Interviewer: The target is the TusC homolog from Pseudomonas aeruginosa: MSQSLLIISRQSPWSGPSAREALDIALAGGAFDLPVGMLFLDDGAFQLAPGQHPAHLQQKDLQANLQALPMFGVDDLYVSARSLRERGLAEERLALAVEVLDDQALRDLLQRYDQVITL

The starting antibody Fv is: VH: EVQLVQSGAEVKKPGESLKISCKGSGYTFTSFKIGWVRQMPGKGLEWMGIIKPGDGKTRYSPSFQGQVTISADKSITTAYLQWSSLKASDTAMYYCARPLYIYRLGYWGQGTLVTVSS VL: DIVMTQTPLSSPVTLGQPASISCRSSQSLVRPNGVTFLSWLQQRPGQPPRLLIYDLSNRFSGVPDRFSGSGAGTDFTLKISRVEAEDVGVYYCMQALNKTITFGGGTKVEIK

Predicted complex (target, then binder):
């Protein structure tokens, strides 16, 4: 049984390389058929901004690459409801199909993965 | 409050098509998957498959792959289960279910009875 | 393809007495991180199933504390400490390891 991996992406697209690094790790894991999930948390929620949001206009290349995640077998995608709310992001208008989790669900999610990496 | 409301009972003949529905309310429809479960008369529960309404991706149980179609229309917050050609053996109660998170089936529809007889 | 086997098929119980339902899986439901992916459902007569217990022992919201789940590896037990009339129905175990779902065959609890 393969070890499962949850990648927590916590940084905005404009705050350095961490968002791209988290994506690259997820795509690599999916390419090797590892059970990989990805959680957008804190400023990482800005990676999911809709097309008309200022955050999206600044980081089009990253978001285009995020759309590839399901094609590489990484389709267990999650976002913190609190993180969206604190940043004014409407969950029904997100640019990527993700499951929106409240704090209790986040705690439960962390327990279902064998390894968790935070970036 | 989370509610899953299914379409009404159906009586059909073998060979006919059918599409039954499950309307979700009380939550953001695209934030959760919807699954389907069959219960044949007097029998237990059988997992059929699941859909992610946000992108339409499905995963079917091997026993049901190619036998039914699962779909969703997010504009009206509704998931569907569909047969192109019903058989008498499709007579059953069909439930839709939404997980709490990750396949823990916490919310269930009231069921749709499908009867297929000559 | 994980097979779930429940015993007994039927469990007649006197009101106020305990009931115990067994479920066995064809392989371990425990991930390396220690979490067990086993749930219990209740289906009262004429009603849809409802979730009682998830991840081995966690009670779902609104489930009375007379219901408890336990087990290890491949052997699992649902206990009702004092059966009430409303507990009549069929109980199913359910596994969700690796995004596949299979159900046990069910155990009918009835009042004698």
């Amino acid at each position: 049984m393969s070890q499962s991996l949850l990648i927590i992406s916590r940084q905005s697209p404009w705050s350095g390389p961490s968002a791209r690094e988290a994506l690259d790790i997820a795509l690599a894991g999916g390419a090797f058929d590892l059970p990989v999930g990805m959680l957008f948390l804190d400023d990482g929620a800005f990676q999911l901004a809709p097309g008309q949001h200022p955050a999206h206009l600044q980081q089009k290349d990253l978001q285009a690459n995020l759309q590839a995640l399901p094609m590489f077998g990484v389709d267990d995608l999650y976002v913190s409801a609190r993180s969206l709310r604190e940043r004014g992001l409407a969950e029904e208008r997100l640019a990527l199909a993700v499951e929106v989790l409240d704090d209790q669900a986040l705690r439960d999610l962390l327990q279902r993965y064998d390894q968790v990496i935070t970036l | 409050e989370v509610q899953l409301v299914q379409s009404g009972a159906e009586v059909k003949k073998p060979g006919e098509s059918l599409k039954i529905s499950c309307k979700g309310s009380g939550y953001t429809f695209t934030s959760f998957k919807i699954g389907w479960v069959r219960q044949m008369p007097g029998k237990g529960l059988e997992w059929m498959g699941i859909i992610k309404p946000g992108d339409g991706k499905t995963r079917y149980s091997p026993s049901f792959q190619g036998q039914v179609t699962i779909s969703a229309d997010k504009s009206i917050t509704t998931a569907y289960l569909q047969w192109s050609s019903l058989k008498a053996s499709d007579t059953a109660m069909y439930y839709c279910a939404r997980p709490l998170y990750i396949y823990r089936l916490g919310y269930w529809g009231q069921g749709t009875l499908v009867t297929v007889s000559s | 393809d994980i097979v779930m086997t429940q015993t007994p098929l039927s469990s007649p119980v006197t009101l106020g007495q305990p009931a115990s339902i067994s479920c066995r899986s064809s392989q371990s439901l425990v991930r390396p991180n220690g979490v067990t992916f086993l749930s219990w459902l209740q289906q009262r007569p004429g009603q849809p199933p409802r979730l009682l217990i998830y991840d081995l022992s966690n009670r779902f919201s609104g489930v009375p504390d007379r219901f408890s789940g336990s087990g290890a590896g491949t052997d699992f037990t649902l206990k009702i400490s004092r059966v009430e009339a409303e507990d009549v129905g069929v109980y199913y175990c359910m596994q969700a390891l690796n995004k596949t779902i299979t159900f046990g065959g069910g155990t009918k609890v009835e009042i004698k």

Designer: Every structure and binding outcome here is predicted by modelling, not measured.

Interviewer: Numbering each chain sequentially, if I introduce heavy I102Y in CDR-H3, does binding go down?

Designer: Heavy Ile102 has no assignable contacts, because the starting complex is uncertain. No, predicted binding holds roughly steady. Tyrosine leaves the pose unsettled too, and the start remains the running best.

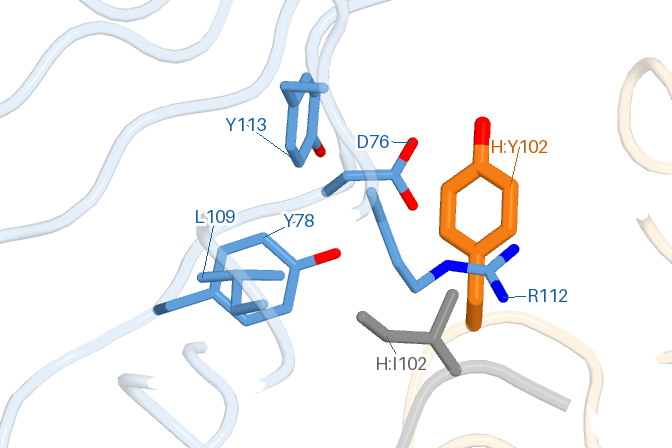
Heavy I102Y near target Tyr78, Leu109 and Arg112, with the old side chain gray, the new one orange and target residues blue. Here and below, any dashes link polar atoms that lie close in one sampled model; some don't hold up in repeat predictions, and the text doesn't count them.

Interviewer: Is heavy I102L + light R31Q a gain or a loss, in your view?

Designer: Neither heavy Ile102 nor light Arg31, in CDR-L1, can be placed against the target. Seemingly a loss in predicted binding. The mutant also lacks a reliable pose, so contacts cannot say why.

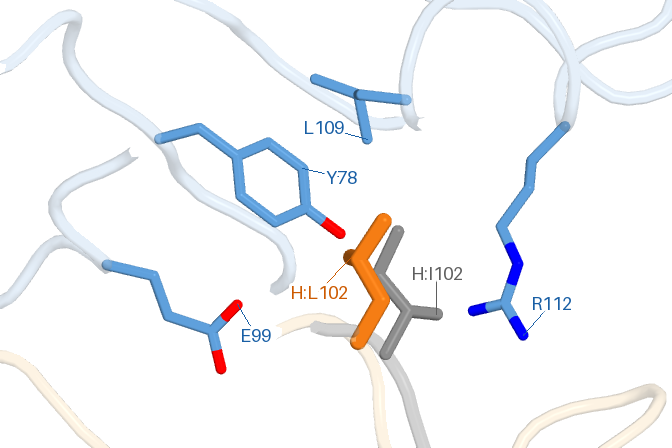
Heavy I102L near target Tyr78, Glu99, Leu109 and Arg112.

Interviewer: If the running best acquires heavy K33H in CDR-H1, which direction does binding move?

Designer: Heavy Lys33 has no clear partner here. Downward, the prediction says. Losing positive charge might matter, but the complex is too uncertain to tell.

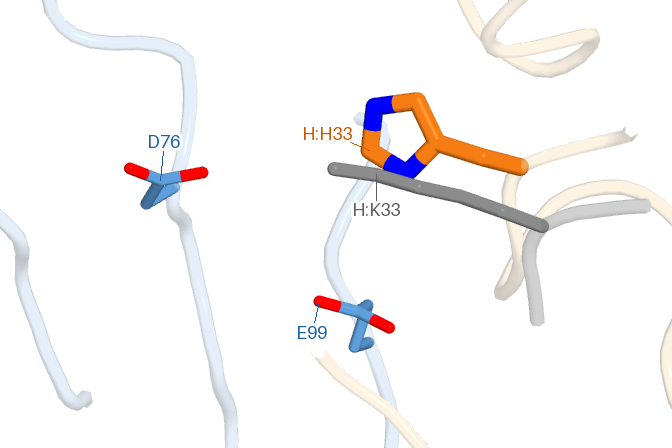
Heavy K33H near target Asp76 and Glu99.

Interviewer: Does binding get worse or better with light R31Q + N33G?

Designer: The contacts of light Arg31 and Asn33 are unresolved. Worse, as modelled. No dependable pose emerges to explain it, and both CDR-L1 residues stay.

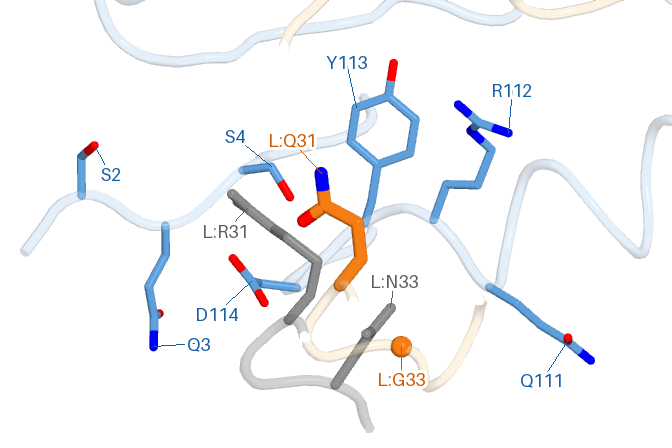
Light R31Q + N33G near target Ser2, Gln111, Tyr113 and Asp114.

Interviewer: What's the verdict on heavy I102Q?

Designer: Heavy Ile102 is still unplaced. Very favourable: predicted binding improves greatly, making this the running best. Glutamine hydrogen-bonds to target Tyr78 and Arg112 and rests against that tyrosine, while its backbone bonds to target Glu99. The site probably suits a flexible side chain with a polar tip, which isoleucine, leucine and the bulky tyrosine cannot imitate.

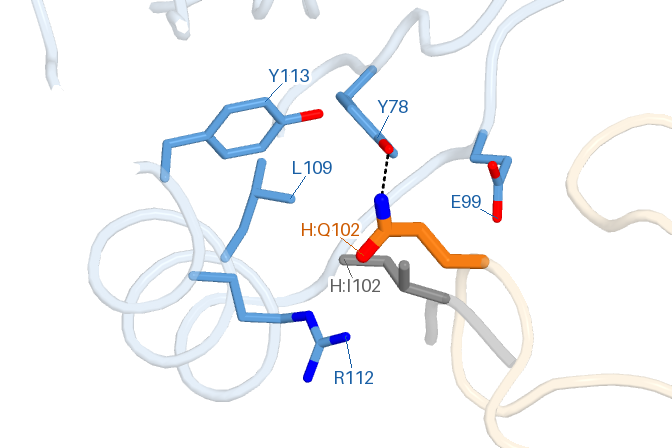
Heavy I102Q near target Tyr78, Glu99 and Arg112.

Interviewer: Describe how the heavy K52N mutant binds compared with the running best.

Designer: Heavy Lys52, in CDR-H2, hydrogen-bonds to the backbone of target Asp75 and lies against target Ala97. The mutant probably binds more weakly in the prediction, so lysine stays. Asparagine only grazes that alanine and seems too short to make the bond.

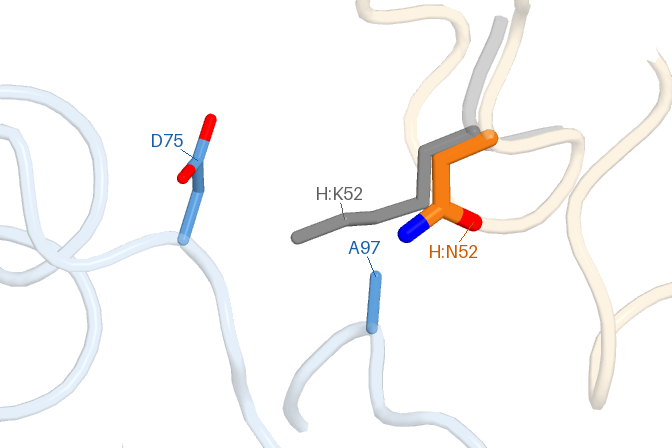
Heavy K52N near target Asp75 and Ala97.

Interviewer: So if I introduce heavy Q102L + light P32Y, does binding go down?

Designer: Heavy Gln102 bonds to target Tyr78, Arg112 and Glu99, and light Pro32 touches target Asp114. Yes, predicted binding drops sharply. Leucine contacts target Tyr78, Leu109 and Arg112 without hydrogen bonds. Light Tyr32 meets target Gln3 and Asp114, bonding to the latter through its backbone. The lost glutamine bonds are a plausible cause, though the substitutions aren't separated.

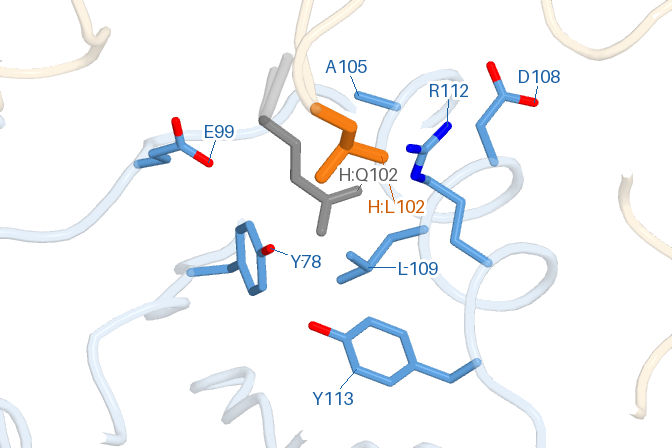
Heavy Q102L near target Tyr78, Leu109 and Arg112.

Interviewer: Do you see heavy F32H + Y101I as a gain or a loss?

Designer: Heavy Phe32 brushes target Val100, while heavy Tyr101 lies across target Leu101, Ala105, Asp108 and Arg112. A large predicted gain, and the new running best. Histidine skims target Glu99 and Val100, isoleucine meets target Leu109, and heavy Arg104 gains a salt bridge to target Asp108. A compact aliphatic side chain may fit this target helix better, but heavy Gln102 loses hydrogen bonds, and the contacts don't explain so large a gain.

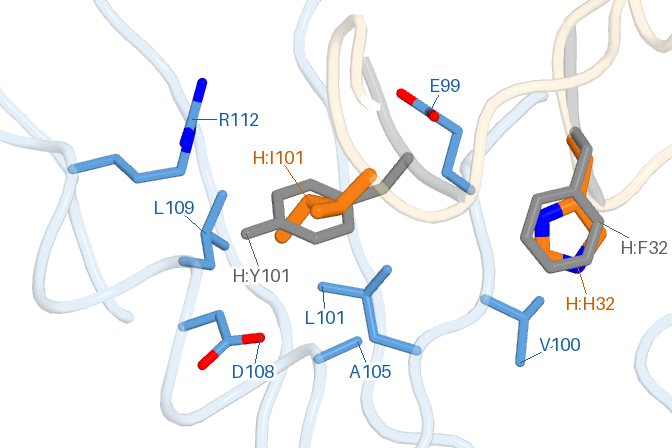
Heavy F32H + Y101I near target Val100, Leu101, Ala105 and Leu109.

Interviewer: Suppose the running best acquires heavy G54Y. Which way does binding move?

Designer: Heavy Gly54, in CDR-H2, hardly reaches target Ala97. Downward, by the prediction. Tyrosine covers that alanine and bonds to the backbone of target Leu94, but other contacts go, including the salt bridge from heavy Lys33 to target Glu99. The added bulk may shift the neighbouring loops, and glycine stays.

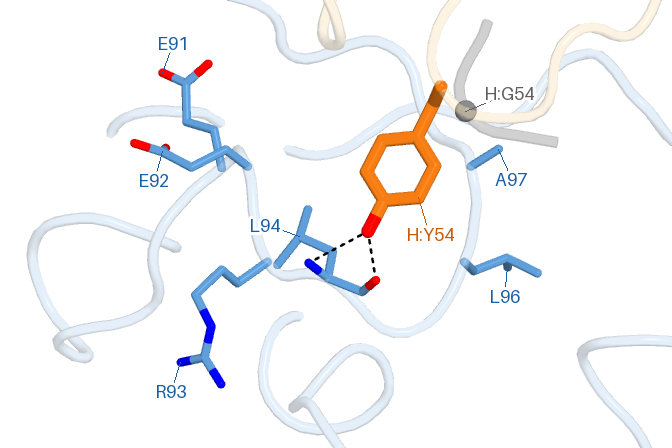
Heavy G54Y near target Glu92, Leu94 and Ala97.

Interviewer: Is binding worse or better with heavy L100Y + heavy R104I + light A96D?

Designer: Heavy Leu100 and light Ala96, in CDR-L3, make no lasting target contact. Heavy Arg104 pairs with target Asp108 but sits near the like-charged target Arg112. Better, as computed, and all three carry forward. Tyrosine lies against target Ala105 and Asp108, hydrogen-bonding to the latter. Isoleucine rests on target Arg112, and aspartate forms a salt bridge with it. Replacing repulsion with attraction around that arginine probably helps, though no single substitution can take the credit.

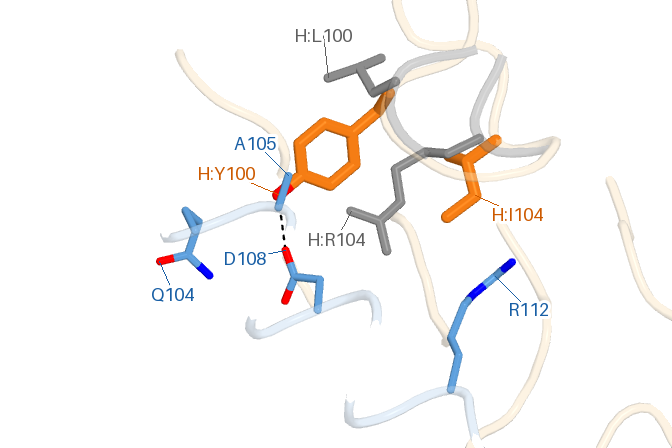
Heavy L100Y + R104I near target Ala105, Asp108 and Arg112.

Interviewer: What's the verdict on heavy K33R?

Designer: Heavy Lys33 forms a salt bridge with target Glu99. Neutral: predicted binding is essentially unchanged, so lysine stays. Arginine keeps that bridge, adds one to target Asp76 and bonds to the backbone of target Asp75. Positive charge may be all this acidic patch needs, which also fits histidine's poorer showing.

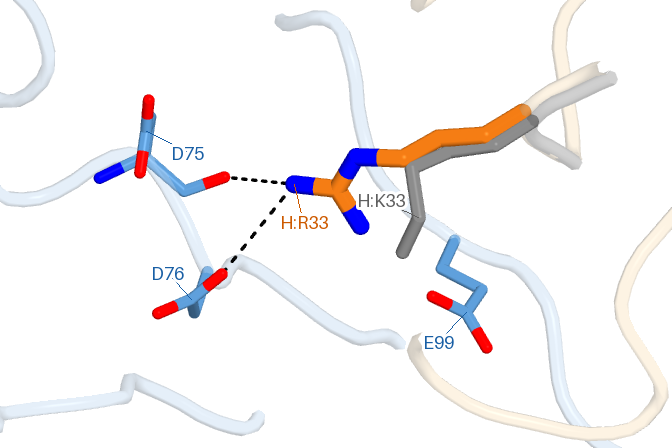
Heavy K33R near target Asp75, Asp76 and Glu99.

Interviewer: Describe how the heavy Q102E mutant compares with the running best.

Designer: Heavy Gln102 now hydrogen-bonds to target Tyr78, Arg112 and Tyr113 and touches target Leu109. The mutant is predicted to bind about equally well, and glutamine stays. Glutamate keeps the target Tyr78 bond and Leu109 contact and forms a salt bridge with target Arg112. Shape and hydrogen bonding appear to matter more here than charge.

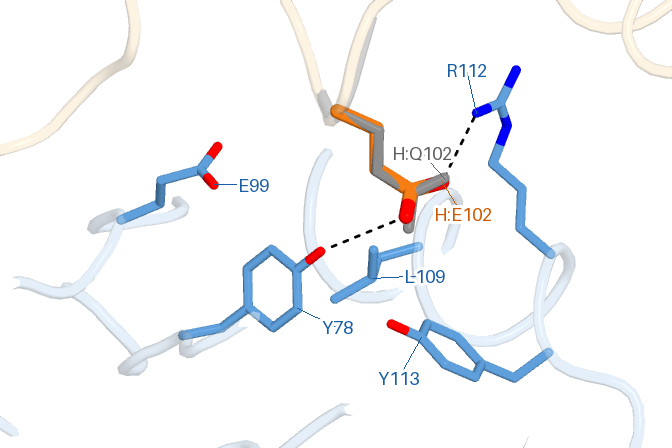
Heavy Q102E near target Tyr78, Leu109, Arg112 and Tyr113.

Interviewer: If I introduce heavy T28Y + heavy K52S + light K99E, does binding go down?

Designer: Heavy Thr28 touches target Glu91 and Glu92, bonding to the former. Heavy Lys52 bonds to the target backbone at Asp75 and Ala97, and light Lys99 pairs with target Asp75 and Asp76. Yes, it is predicted to drop. Tyrosine keeps the packing without the bond, serine falls out of steady contact, and glutamate puts negative charge beside target Asp76. That repulsion is a likely contributor, alongside the lost bonds.

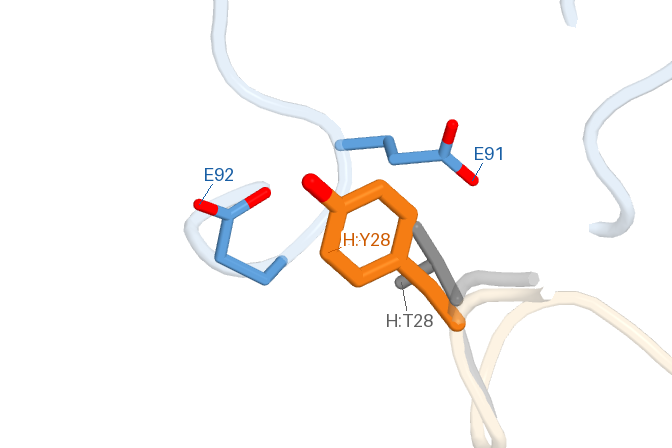
Heavy T28Y near target Glu91 and Glu92.

Interviewer: In your view, is heavy K33R + K52N + D55N a gain or a loss?

Designer: Heavy Lys33 pairs with target Glu99, heavy Lys52 holds the target backbone at Asp75 and Ala97, and heavy Asp55 touches that alanine. Seemingly neither; a predicted wash, leaving the running best in place. Heavy Asn52 loses the backbone bonds, heavy Asn55 keeps its contact, and arginine again reaches target Asp75, Asp76 and Glu99. Its extra reach may offset the loss at heavy position 52.

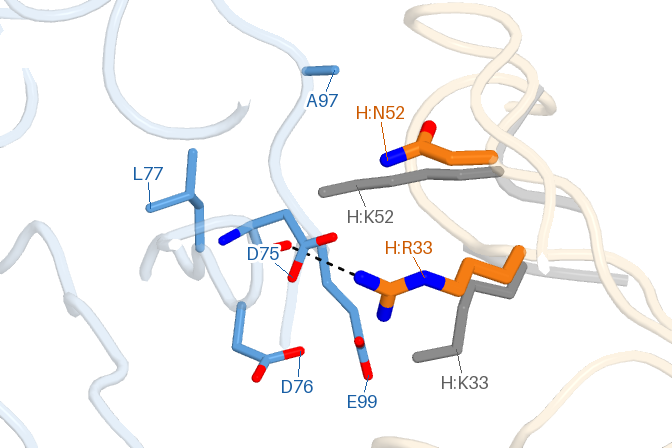
Heavy K33R + K52N near target Asp75, Asp76, Ala97 and Glu99.

Interviewer: If the running best acquires heavy H32T + heavy Q102L + light R31Q, where does binding go?

Designer: Heavy His32 now bonds to the backbone of target Val100, and heavy Gln102 to target Tyr78, Arg112 and Tyr113. Light Arg31 touches target Met1, bonds to the target Ser2 backbone and pairs with target Asp114. Downward, according to the prediction. Threonine merely brushes target Glu99, leucine offers packing alone, and light Gln31 scarcely reaches target Met1 and Asp114. Losing polar contacts at all three sites probably explains it, in unknown shares.

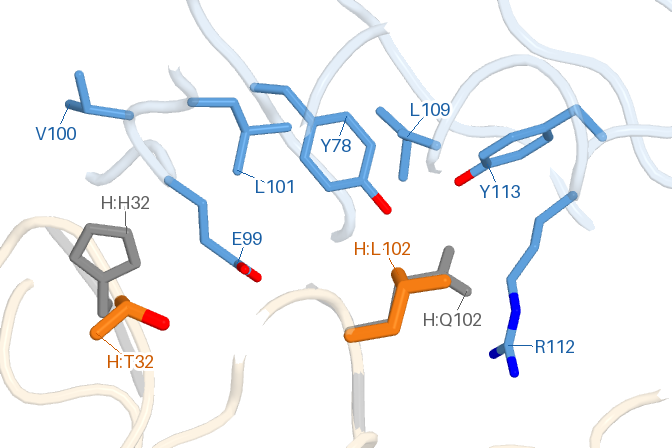
Heavy H32T + Q102L near target Tyr78, Glu99, Val100 and Arg112.

Interviewer: Which design comes out best overall?

Designer: The one carrying heavy F32H + L100Y + Y101I + I102Q + R104I and light A96D. It is predicted to bind far better than the start, with a confidently modelled interface.

Its sequence is: VH: EVQLVQSGAEVKKPGESLKISCKGSGYTFTSHKIGWVRQMPGKGLEWMGIIKPGDGKTRYSPSFQGQVTISADKSITTAYLQWSSLKASDTAMYYCARPYIQYILGYWGQGTLVTVSS VL: DIVMTQTPLSSPVTLGQPASISCRSSQSLVRPNGVTFLSWLQQRPGQPPRLLIYDLSNRFSGVPDRFSGSGAGTDFTLKISRVEAEDVGVYYCMQDLNKTITFGGGTKVEIK

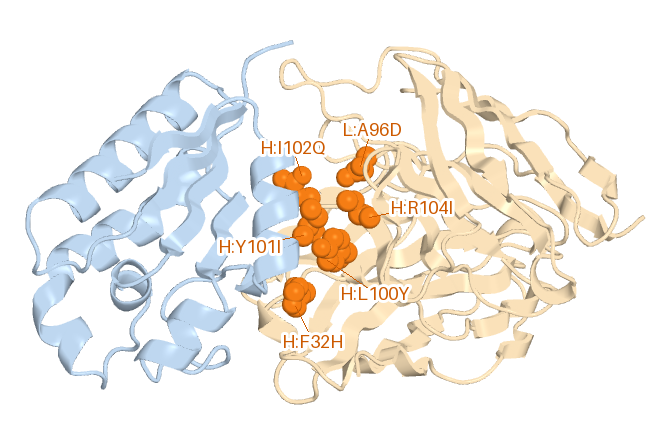
The whole final complex, with the target pale blue, the binder pale orange and side chains that differ from the start as orange spheres.

Interviewer: What does this target want from a binder?

Designer: The predictions favour a CDR-H3 fitted to target Tyr78 and the helix bearing target Asp108 and Arg112. The clearest preference is glutamine or glutamate at heavy 102. Supported only in combinations are tyrosine at heavy 100, isoleucines at heavy 101 and 104, histidine at heavy 32, and aspartate at light 96, which joins light Asp55 in pairing with target Arg112.

Around that centre, they favour positive side chains facing acidic ones: lysine or arginine at heavy 33 for target Glu99, light Lys99 for target Asp75 and Asp76, and light Arg31 for target Asp114. Heavy Lys52 supplies a long hydrogen-bond donor to the target backbone.

They argue against leucine or isoleucine at heavy 102, histidine at heavy 33 and a bulky ring at heavy 54 and, less directly, against like charges beside target Arg112 or Asp76.